Nanobody variants against a putative endonuclease

The target was a putative endonuclease from Thermodesulfobacteriota, with the sequence: MKNWQVYLLKCSDNSLYCGVTKDLDNRLSNHNNGTASKYTRSRLPVNIVAVKNDLTKKEAFKLEYQIKKLPAEKKISALKRGNPERGNPKK

The starting nanobody had the sequence: EVQLVESGGGLVQPGGSLTLSCAASGFTGSANVMAWYRQAPGKKRELVAGITRSALQYYMDSVKGRFTISRDNAKNSVYLQMNSLRAEDTAVYYCAAFILQDYGVKDYWGQGTLVTVSS

In silico complex, binder last:
């Protein structure tokens, strides 16, 4: 059951949005059509700038949580590395 | 080597129509997202329309209902049907392809094709 993805979008204001999905094509389309998130709807268009594939649901939501807590300048590199702090939720 | 080549630009009167085409080569497989961007003189390049590998479409608000994006995955080609053209649509139009990789996204761009809408 490793069909989850964590992704980062660059928004029109250069901010980053982090999300999870099982279908990135559908989710990206929904974001840019304004039907996915209030945050991105006010900051269109959005582009994918990073993705981590082949995660379980638990892994994906954990990684999303960790990424959201990071400063913007660290989010892309942390997503590319995957789970930078495996097994230590306190950091 | 990945190459994107646009065609179909030209001079057209307001209210007219053009079809832009973009042929991509050098890919192994098909791009995850293909898109059209445009850049008017002195302005930033902006997204016009995008289409996913599964053919889900999205558009900037000012072109909705007038432009239609489509793609042919077997040919690695993307098209933009532009109807009801206005002077503000005048720009160089760029084809873009985005390929998801193991840990990132690789983007490829064409050289652009000029669309001029003028009476």
């Amino acid at each position: 059951m490793k069909n989850w993805q964590v992704y980062l979008l660059k928004c029109s204001d250069n901010s980053l949005y982090c999300g999870v999905t099982k279908d990135l094509d559908n989710r990206l389309s929904n974001h840019n059509n304004g039907t996915a998130s209030k945050y991105t709807r006010s900051r269109l268009p959005v582009n994918i700038v990073a993705v981590k594939n082949d995660l379980t649901k638990k892994e994906a939501f954990k990684l999303e949580y960790q990424i959201k807590k990071l400063p913007a300048e660290k989010k892309i590199s942390a997503l590319k590395r995957g789970n930078p702090e495996r097994g230590n939720p306190k950091k | 080597e990945v190459q994107l080549v646009e065609s179909g630009g030209g001079l057209v009167q307001p209210g007219g129509s053009l079809t832009l085409s973009c042929a991509a080569s050098g890919f192994t497989g098909s791009a995850n997202v293909m898109a059209w961007y445009r850049q008017a003189p002195g302005k930033k390049r902006e997204l016009v329309a995008g289409i996913t590998r599964s053919a889900l479409q999205y558009y900037m608000d000012s072109v909705k209902g007038r432009f239609t994006i489509s793609r042919d995955n077997a040919k690695n080609s993307v098209y933009l049907q532009m109807n009801s053209l206005r002077a503000e649509d005048t720009a160089v139009y760029y084809c873009a392809a985005f390929i998801l990789q193991d840990y990132g996204v690789k983007d490829y761009w064409g050289q652009g094709t000029l669309v001029t809408v003028s009476s």

Nothing here was measured; all structures and effects on binding are predictions.

Step 1 made R53->S in the binder's CDR2, and the variant was predicted to be less able to bind the target. R53 had only grazed target D25, yet with serine no reliable binding pose emerged. A positive charge near that aspartate may have mattered more than the light contact suggested. The starting design remained the template, meaning the best design so far, on which each next step was made.

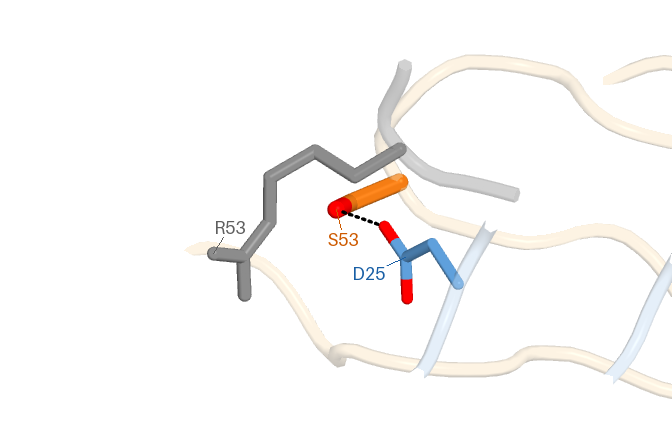
R53->S is shown near target D25, with the old side chain gray, the new one orange and the target's residues blue. Only one of the repeated predictions is pictured each time, with dashes for its possible hydrogen bonds; the text goes by what most predictions agree on, which may be fewer bonds.

Step 2, V105->I in CDR3, was best read as a downgrade to predicted binding. V105 had rested against target strand residues I48, V49 and A50, whereas the isoleucine variant could not be placed with confidence. The extra methylene may have been hard to accommodate in this template.

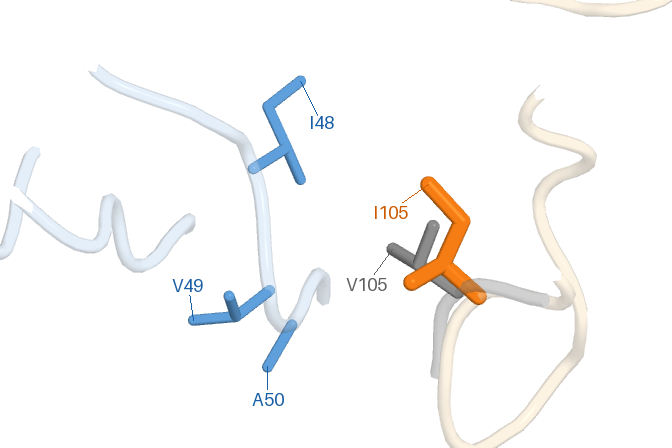
V105->I is overlaid on the earlier design's pose beside target I48, V49 and A50.

Step 3 assessed S54->N in CDR2, and the binder was computed to underperform the template. S54 had hydrogen-bonded to target D25 through both backbone and side chain, but asparagine left the pose uncertain. The longer amide probably could not reproduce the geometry of the short hydroxyl.

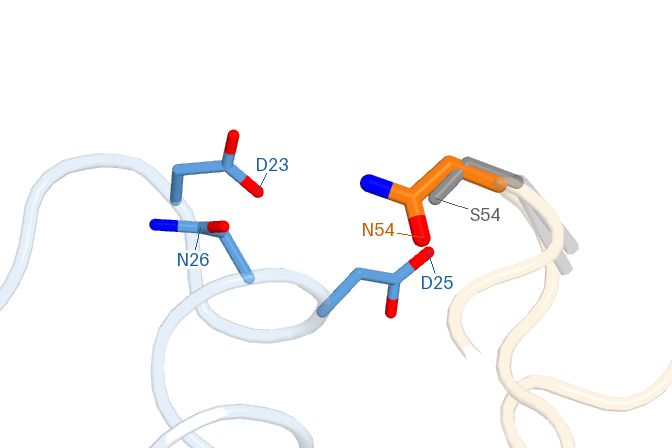
S54->N is overlaid on the earlier design's pose beside target D23, D25 and N26.

With Q57->P in CDR2 at step 4, binding was expected to be better. The backbone at this position kept its hydrogen bond to target N33 and added one to S29 on the same helix, while binder L100 shifted from target V51 to I48. Proline restricts the backbone and may have held the loop in a shape that suited the helix. This variant became the template.

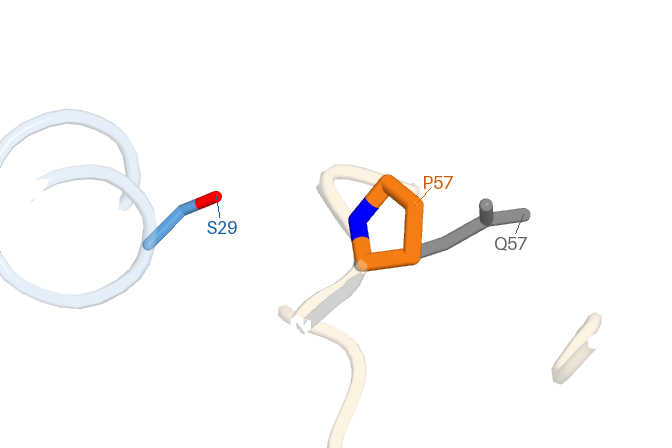
Q57->P is shown with target S29.

The step 5 variant, Y103->R in CDR3, was predicted to leave the binder less able to bind. Y103 had lightly touched target V51 and K80, and with arginine no dependable pose was found. An aromatic ring plausibly suited the valine and the lysine's hydrocarbon stem better than another positive charge did.

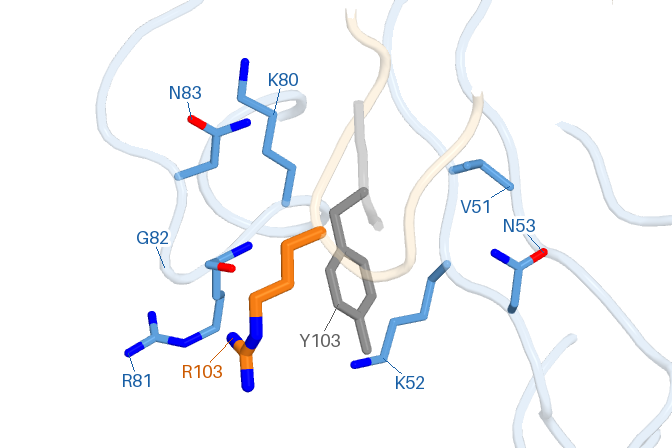
Y103->R is shown with target residues including V51, K52, K80 and R81.

Step 6 paired L100->K with D102->F in CDR3 and amounted to a large predicted downgrade. L100 had lain against target I48, D102 had lacked a steady partner, and the variant had no convincing placement. Putting a charge against a hydrophobic strand residue was a likely cost, though the two replacements were not tested separately.

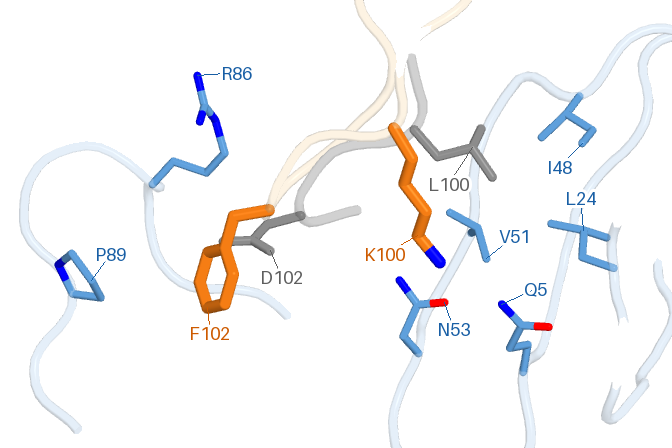
L100->K and D102->F are overlaid on the earlier design's pose near target residues including I48, V51 and N53.

Step 7 assessed D102->R, and the modelled binder fell short of the template. Where aspartate had made no lasting contact, arginine brushed target V51, K52, N53 and D54. The pose shifted, however, so that binder L56 lost its packing against target N26 and P57 lost its hydrogen bonds to target S29 and N33. The faint new contacts apparently did not make up for a looser hold on the helix.

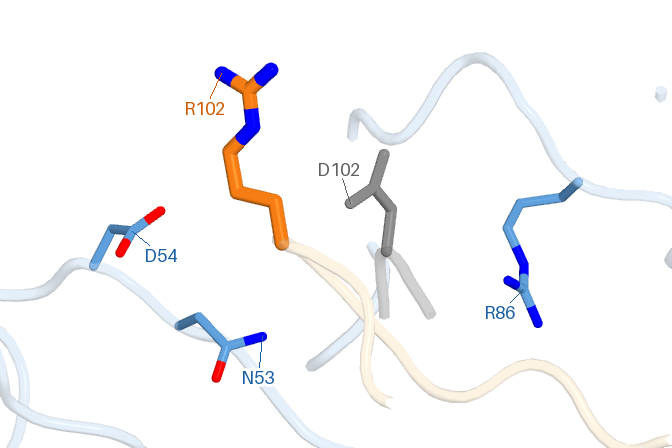
D102->R is shown with target N53, D54 and R86.

With T52->K and Y58->T together in CDR2 at step 8, binding was expected to be far poorer. T52 had sat against target D25, and Y58 had covered target L28, S29 and N32; afterwards the pose was unresolved. Lysine may have crowded the helix, and threonine offered much less surface than the ring, but this step could not apportion the loss.

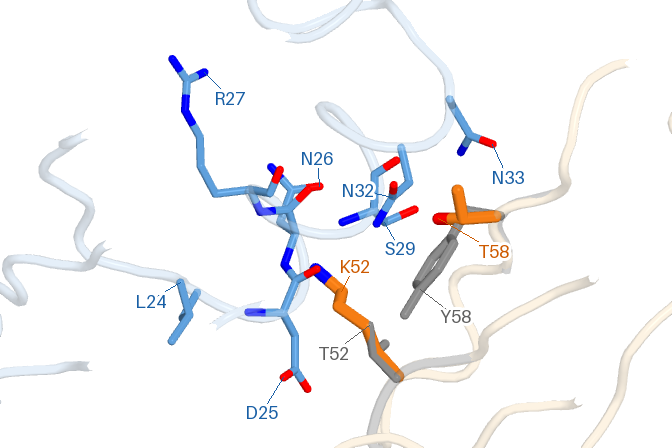
T52->K and Y58->T are overlaid on the earlier design's pose near target residues including D25, S29 and N32.

The step 9 variant combined N32->R in the binder's CDR1 with Y58->S and was predicted to be much less able to bind. Binder N32 had only skimmed target D25, while Y58 had lain along the helix, and no trustworthy pose remained. Both variants lacking Y58 fared badly, which suggested that the ring mattered, although each carried a second replacement.

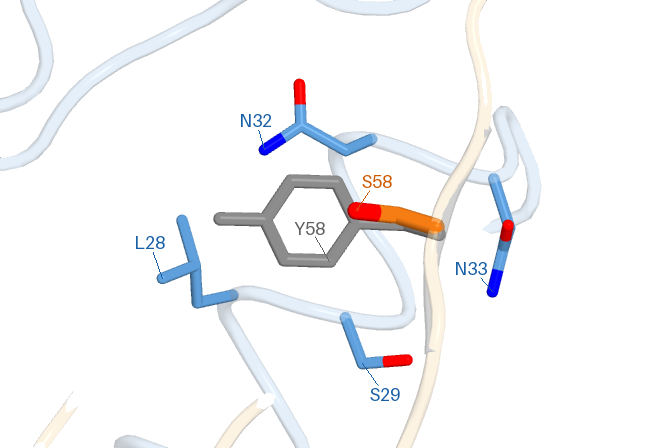
Y58->S is overlaid on the earlier design's pose beside target L28, S29, N32 and N33.

Step 10, S54->D, counted as a severe downgrade to computed binding. Serine's hydrogen bonds to target D25 gave way to an uncertain pose. Aspartate normally cannot donate a side-chain hydrogen bond and would probably repel D25, which could explain why it cost more than asparagine had.

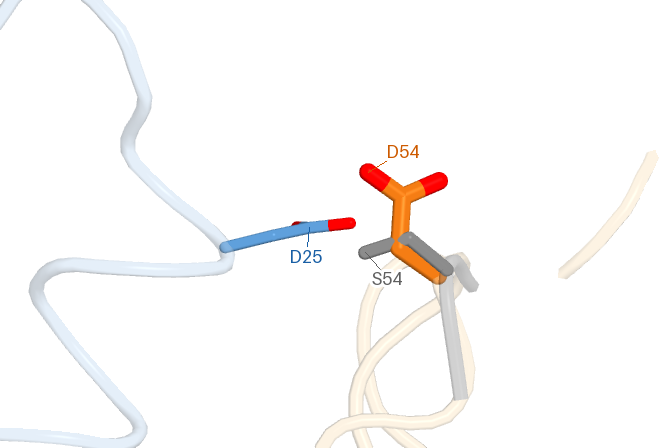
S54->D is shown with target D25.

Step 11 assessed T52->D, and the binder was predicted to perform far below the template. Threonine had nestled against target D25, whereas the aspartate variant found no reliable placement. Like charges may again have been forced together, and the loss of threonine's shape could also have contributed.

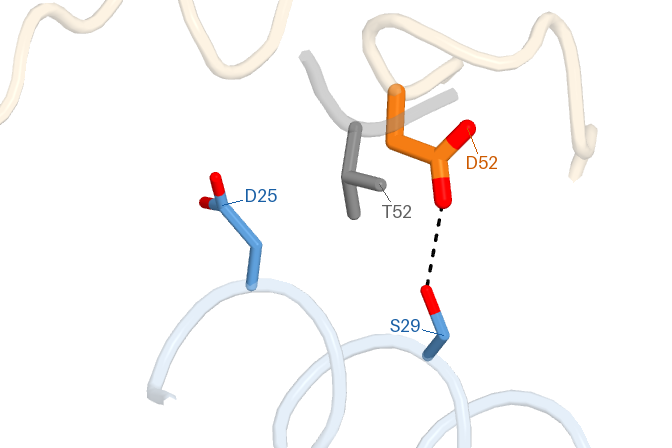
T52->D is shown with target D25 and S29.

When step 12 made F98->H and D107->I in CDR3, binding was expected to be far better. Neither old residue had held a steady contact, but H98 now pressed against target N47 and I107 touched it lightly. Backbone-to-backbone hydrogen bonds appeared between binder Y103 and target V51 and between binder V105 and target V49. L100 returned from target I48 to V51, and Y58 lost its packing against target S29. CDR3 thus seemed to pair with the target strand as in a sheet. A smaller, polar ring may have suited N47, and removing a charge may have helped the loop settle, but neither replacement could be credited alone. Both passed into the new template.

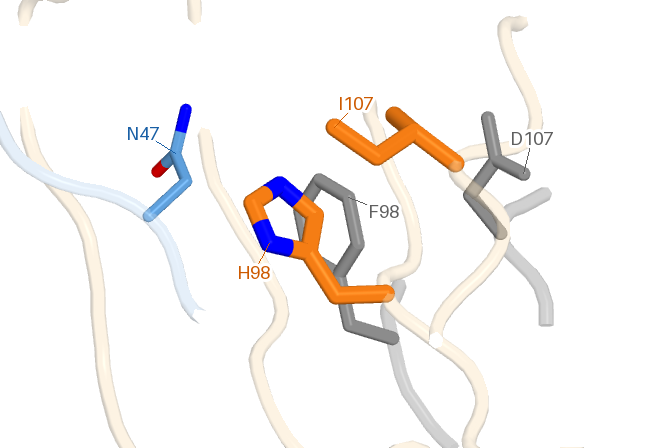
F98->H and D107->I are shown with target N47.

The step 13 variant, T52->I, was computed to be much less able to bind. Threonine had still lain against target D25, and isoleucine left the complex poorly defined. Both side chains are beta-branched, so the added bulk or the missing hydroxyl was the probable cause.

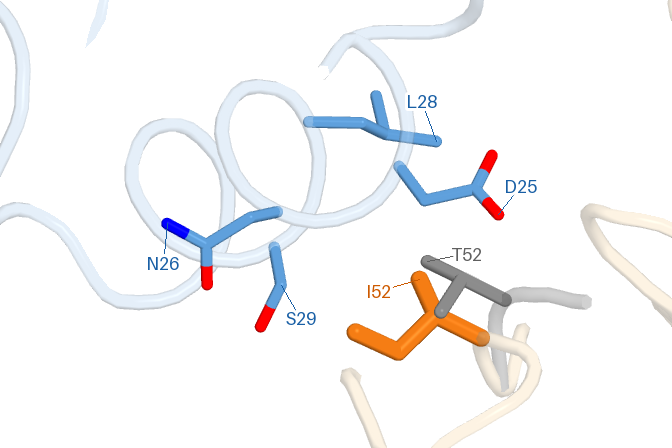
T52->I is shown with target D25, N26, L28 and S29.

Step 14, G104->L in CDR3, was an upgrade to predicted binding. Glycine had made glancing contact with target V49, A50 and K80, and leucine did likewise with V49, A50 and I76. The clearer change was at neighbouring Y103, which left target K52 and settled against helix residues I76 and L79. Leucine may therefore have acted indirectly, stiffening the loop and steering the tyrosine onto a hydrophobic patch. The replacement was carried into the template.

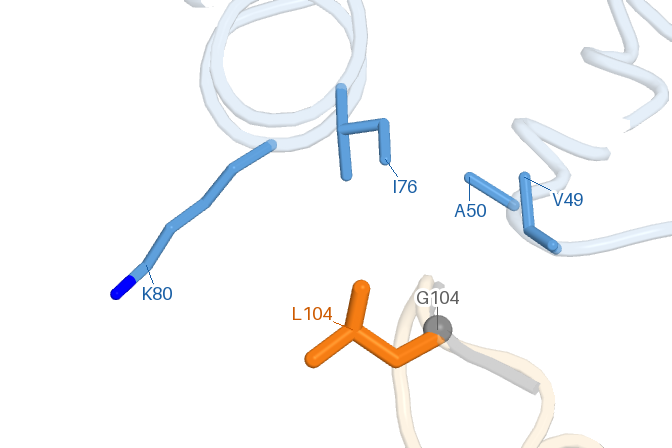
G104->L is shown with target V49, A50, I76 and K80.

Step 15 assessed T52->K alone, and the modelled binder trailed the template by a wide margin. Threonine's contact with target D25 gave way to an unreliable pose, even with Y58 intact. A charge complementary to D25 was apparently no substitute for a compact fit.

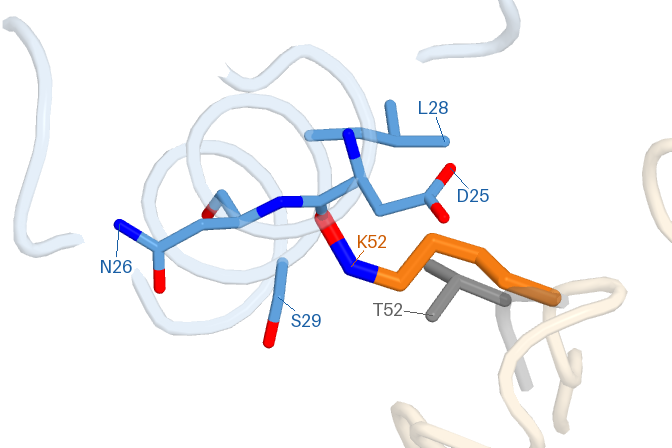
T52->K is shown with target D25, N26, L28 and S29.

With Y59->Q in CDR2 and V105->I in CDR3 at step 16, binding was expected to be comparable. Q59 grazed target N33 as tyrosine had, and I105 kept valine's packing against target I48 and V49 and its backbone bond with V49. Binder P57 regained a hydrogen bond to target S29, and binder M60 met target P45. Isoleucine had been harmful in step 2, so the altered CDR3 may have made room for it, or Q59 may have offset a cost. The template stayed unchanged.

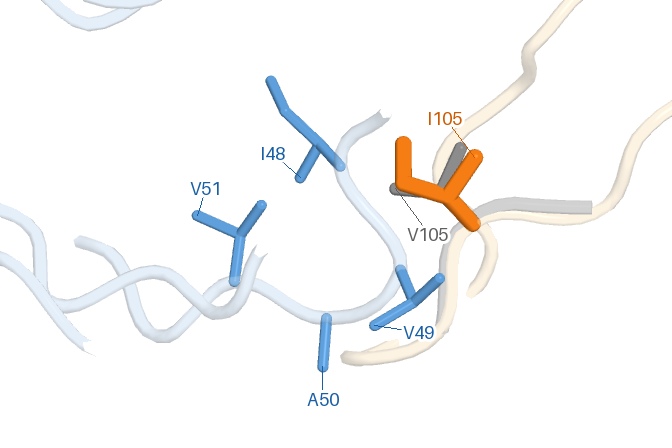
V105->I is shown with target I48, V49, A50 and V51.

The step 17 variant, T52->N, was predicted to be far less able to bind. Asparagine kept the packing against target D25 and added hydrogen bonds to its backbone and to target N26 and S29. Binder R53 gained a salt bridge to D25, and L56 and Y58 gained contacts with S29, but S54 lost both its hydrogen bonds and its packing with D25. That loss may have outweighed the gains, though the contacts did not fully explain so large a drop.

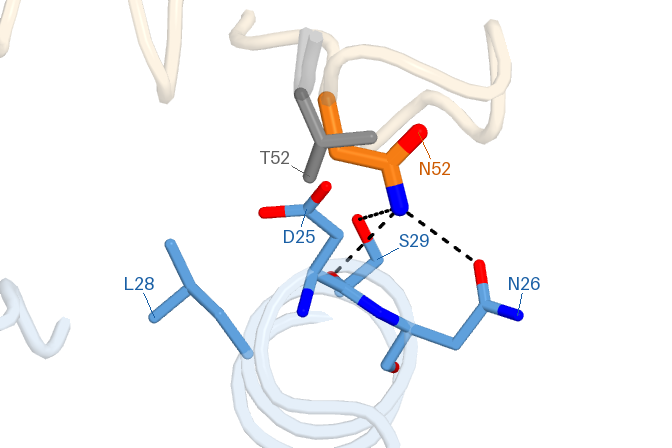
T52->N is shown with target D25, N26, L28 and S29.

The best design overall was the template from step 14, carrying Q57->P, F98->H, G104->L and D107->I. It had a confidently modelled interface and was predicted to bind far better than the start. Its sequence was: EVQLVESGGGLVQPGGSLTLSCAASGFTGSANVMAWYRQAPGKKRELVAGITRSALPYYMDSVKGRFTISRDNAKNSVYLQMNSLRAEDTAVYYCAAHILQDYLVKIYWGQGTLVTVSS

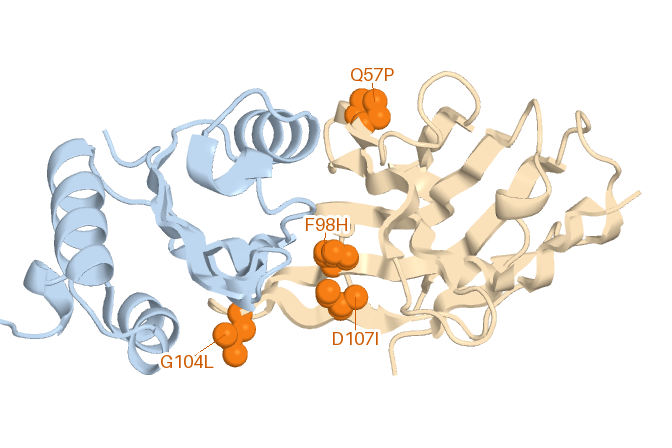
The whole final complex is shown with the target pale blue, the binder pale orange and the side chains that differ from the start as orange spheres.

The predictions favored a binder that held the target's D25 to N33 helix with CDR2. That meant small hydroxyl side chains, T52 and S54, against target D25, with arginine nearby at 53, leucine at 56, proline at 57 and probably an aromatic ring at 58 over target L28 and N32. In CDR3 they favored backbone pairing with target V49 and V51, hydrophobic side chains at 100, 104 and 105, and tyrosine at 103 against target I76, L79 and K80. H98 and I107 were favored as a pair beside target N47, while framework L47 rested on target P45. The predictions argued against acidic or larger side chains at 52 and 54, against shrinking R53 or probably Y58, and against positive charges at 102, 103 and possibly 100.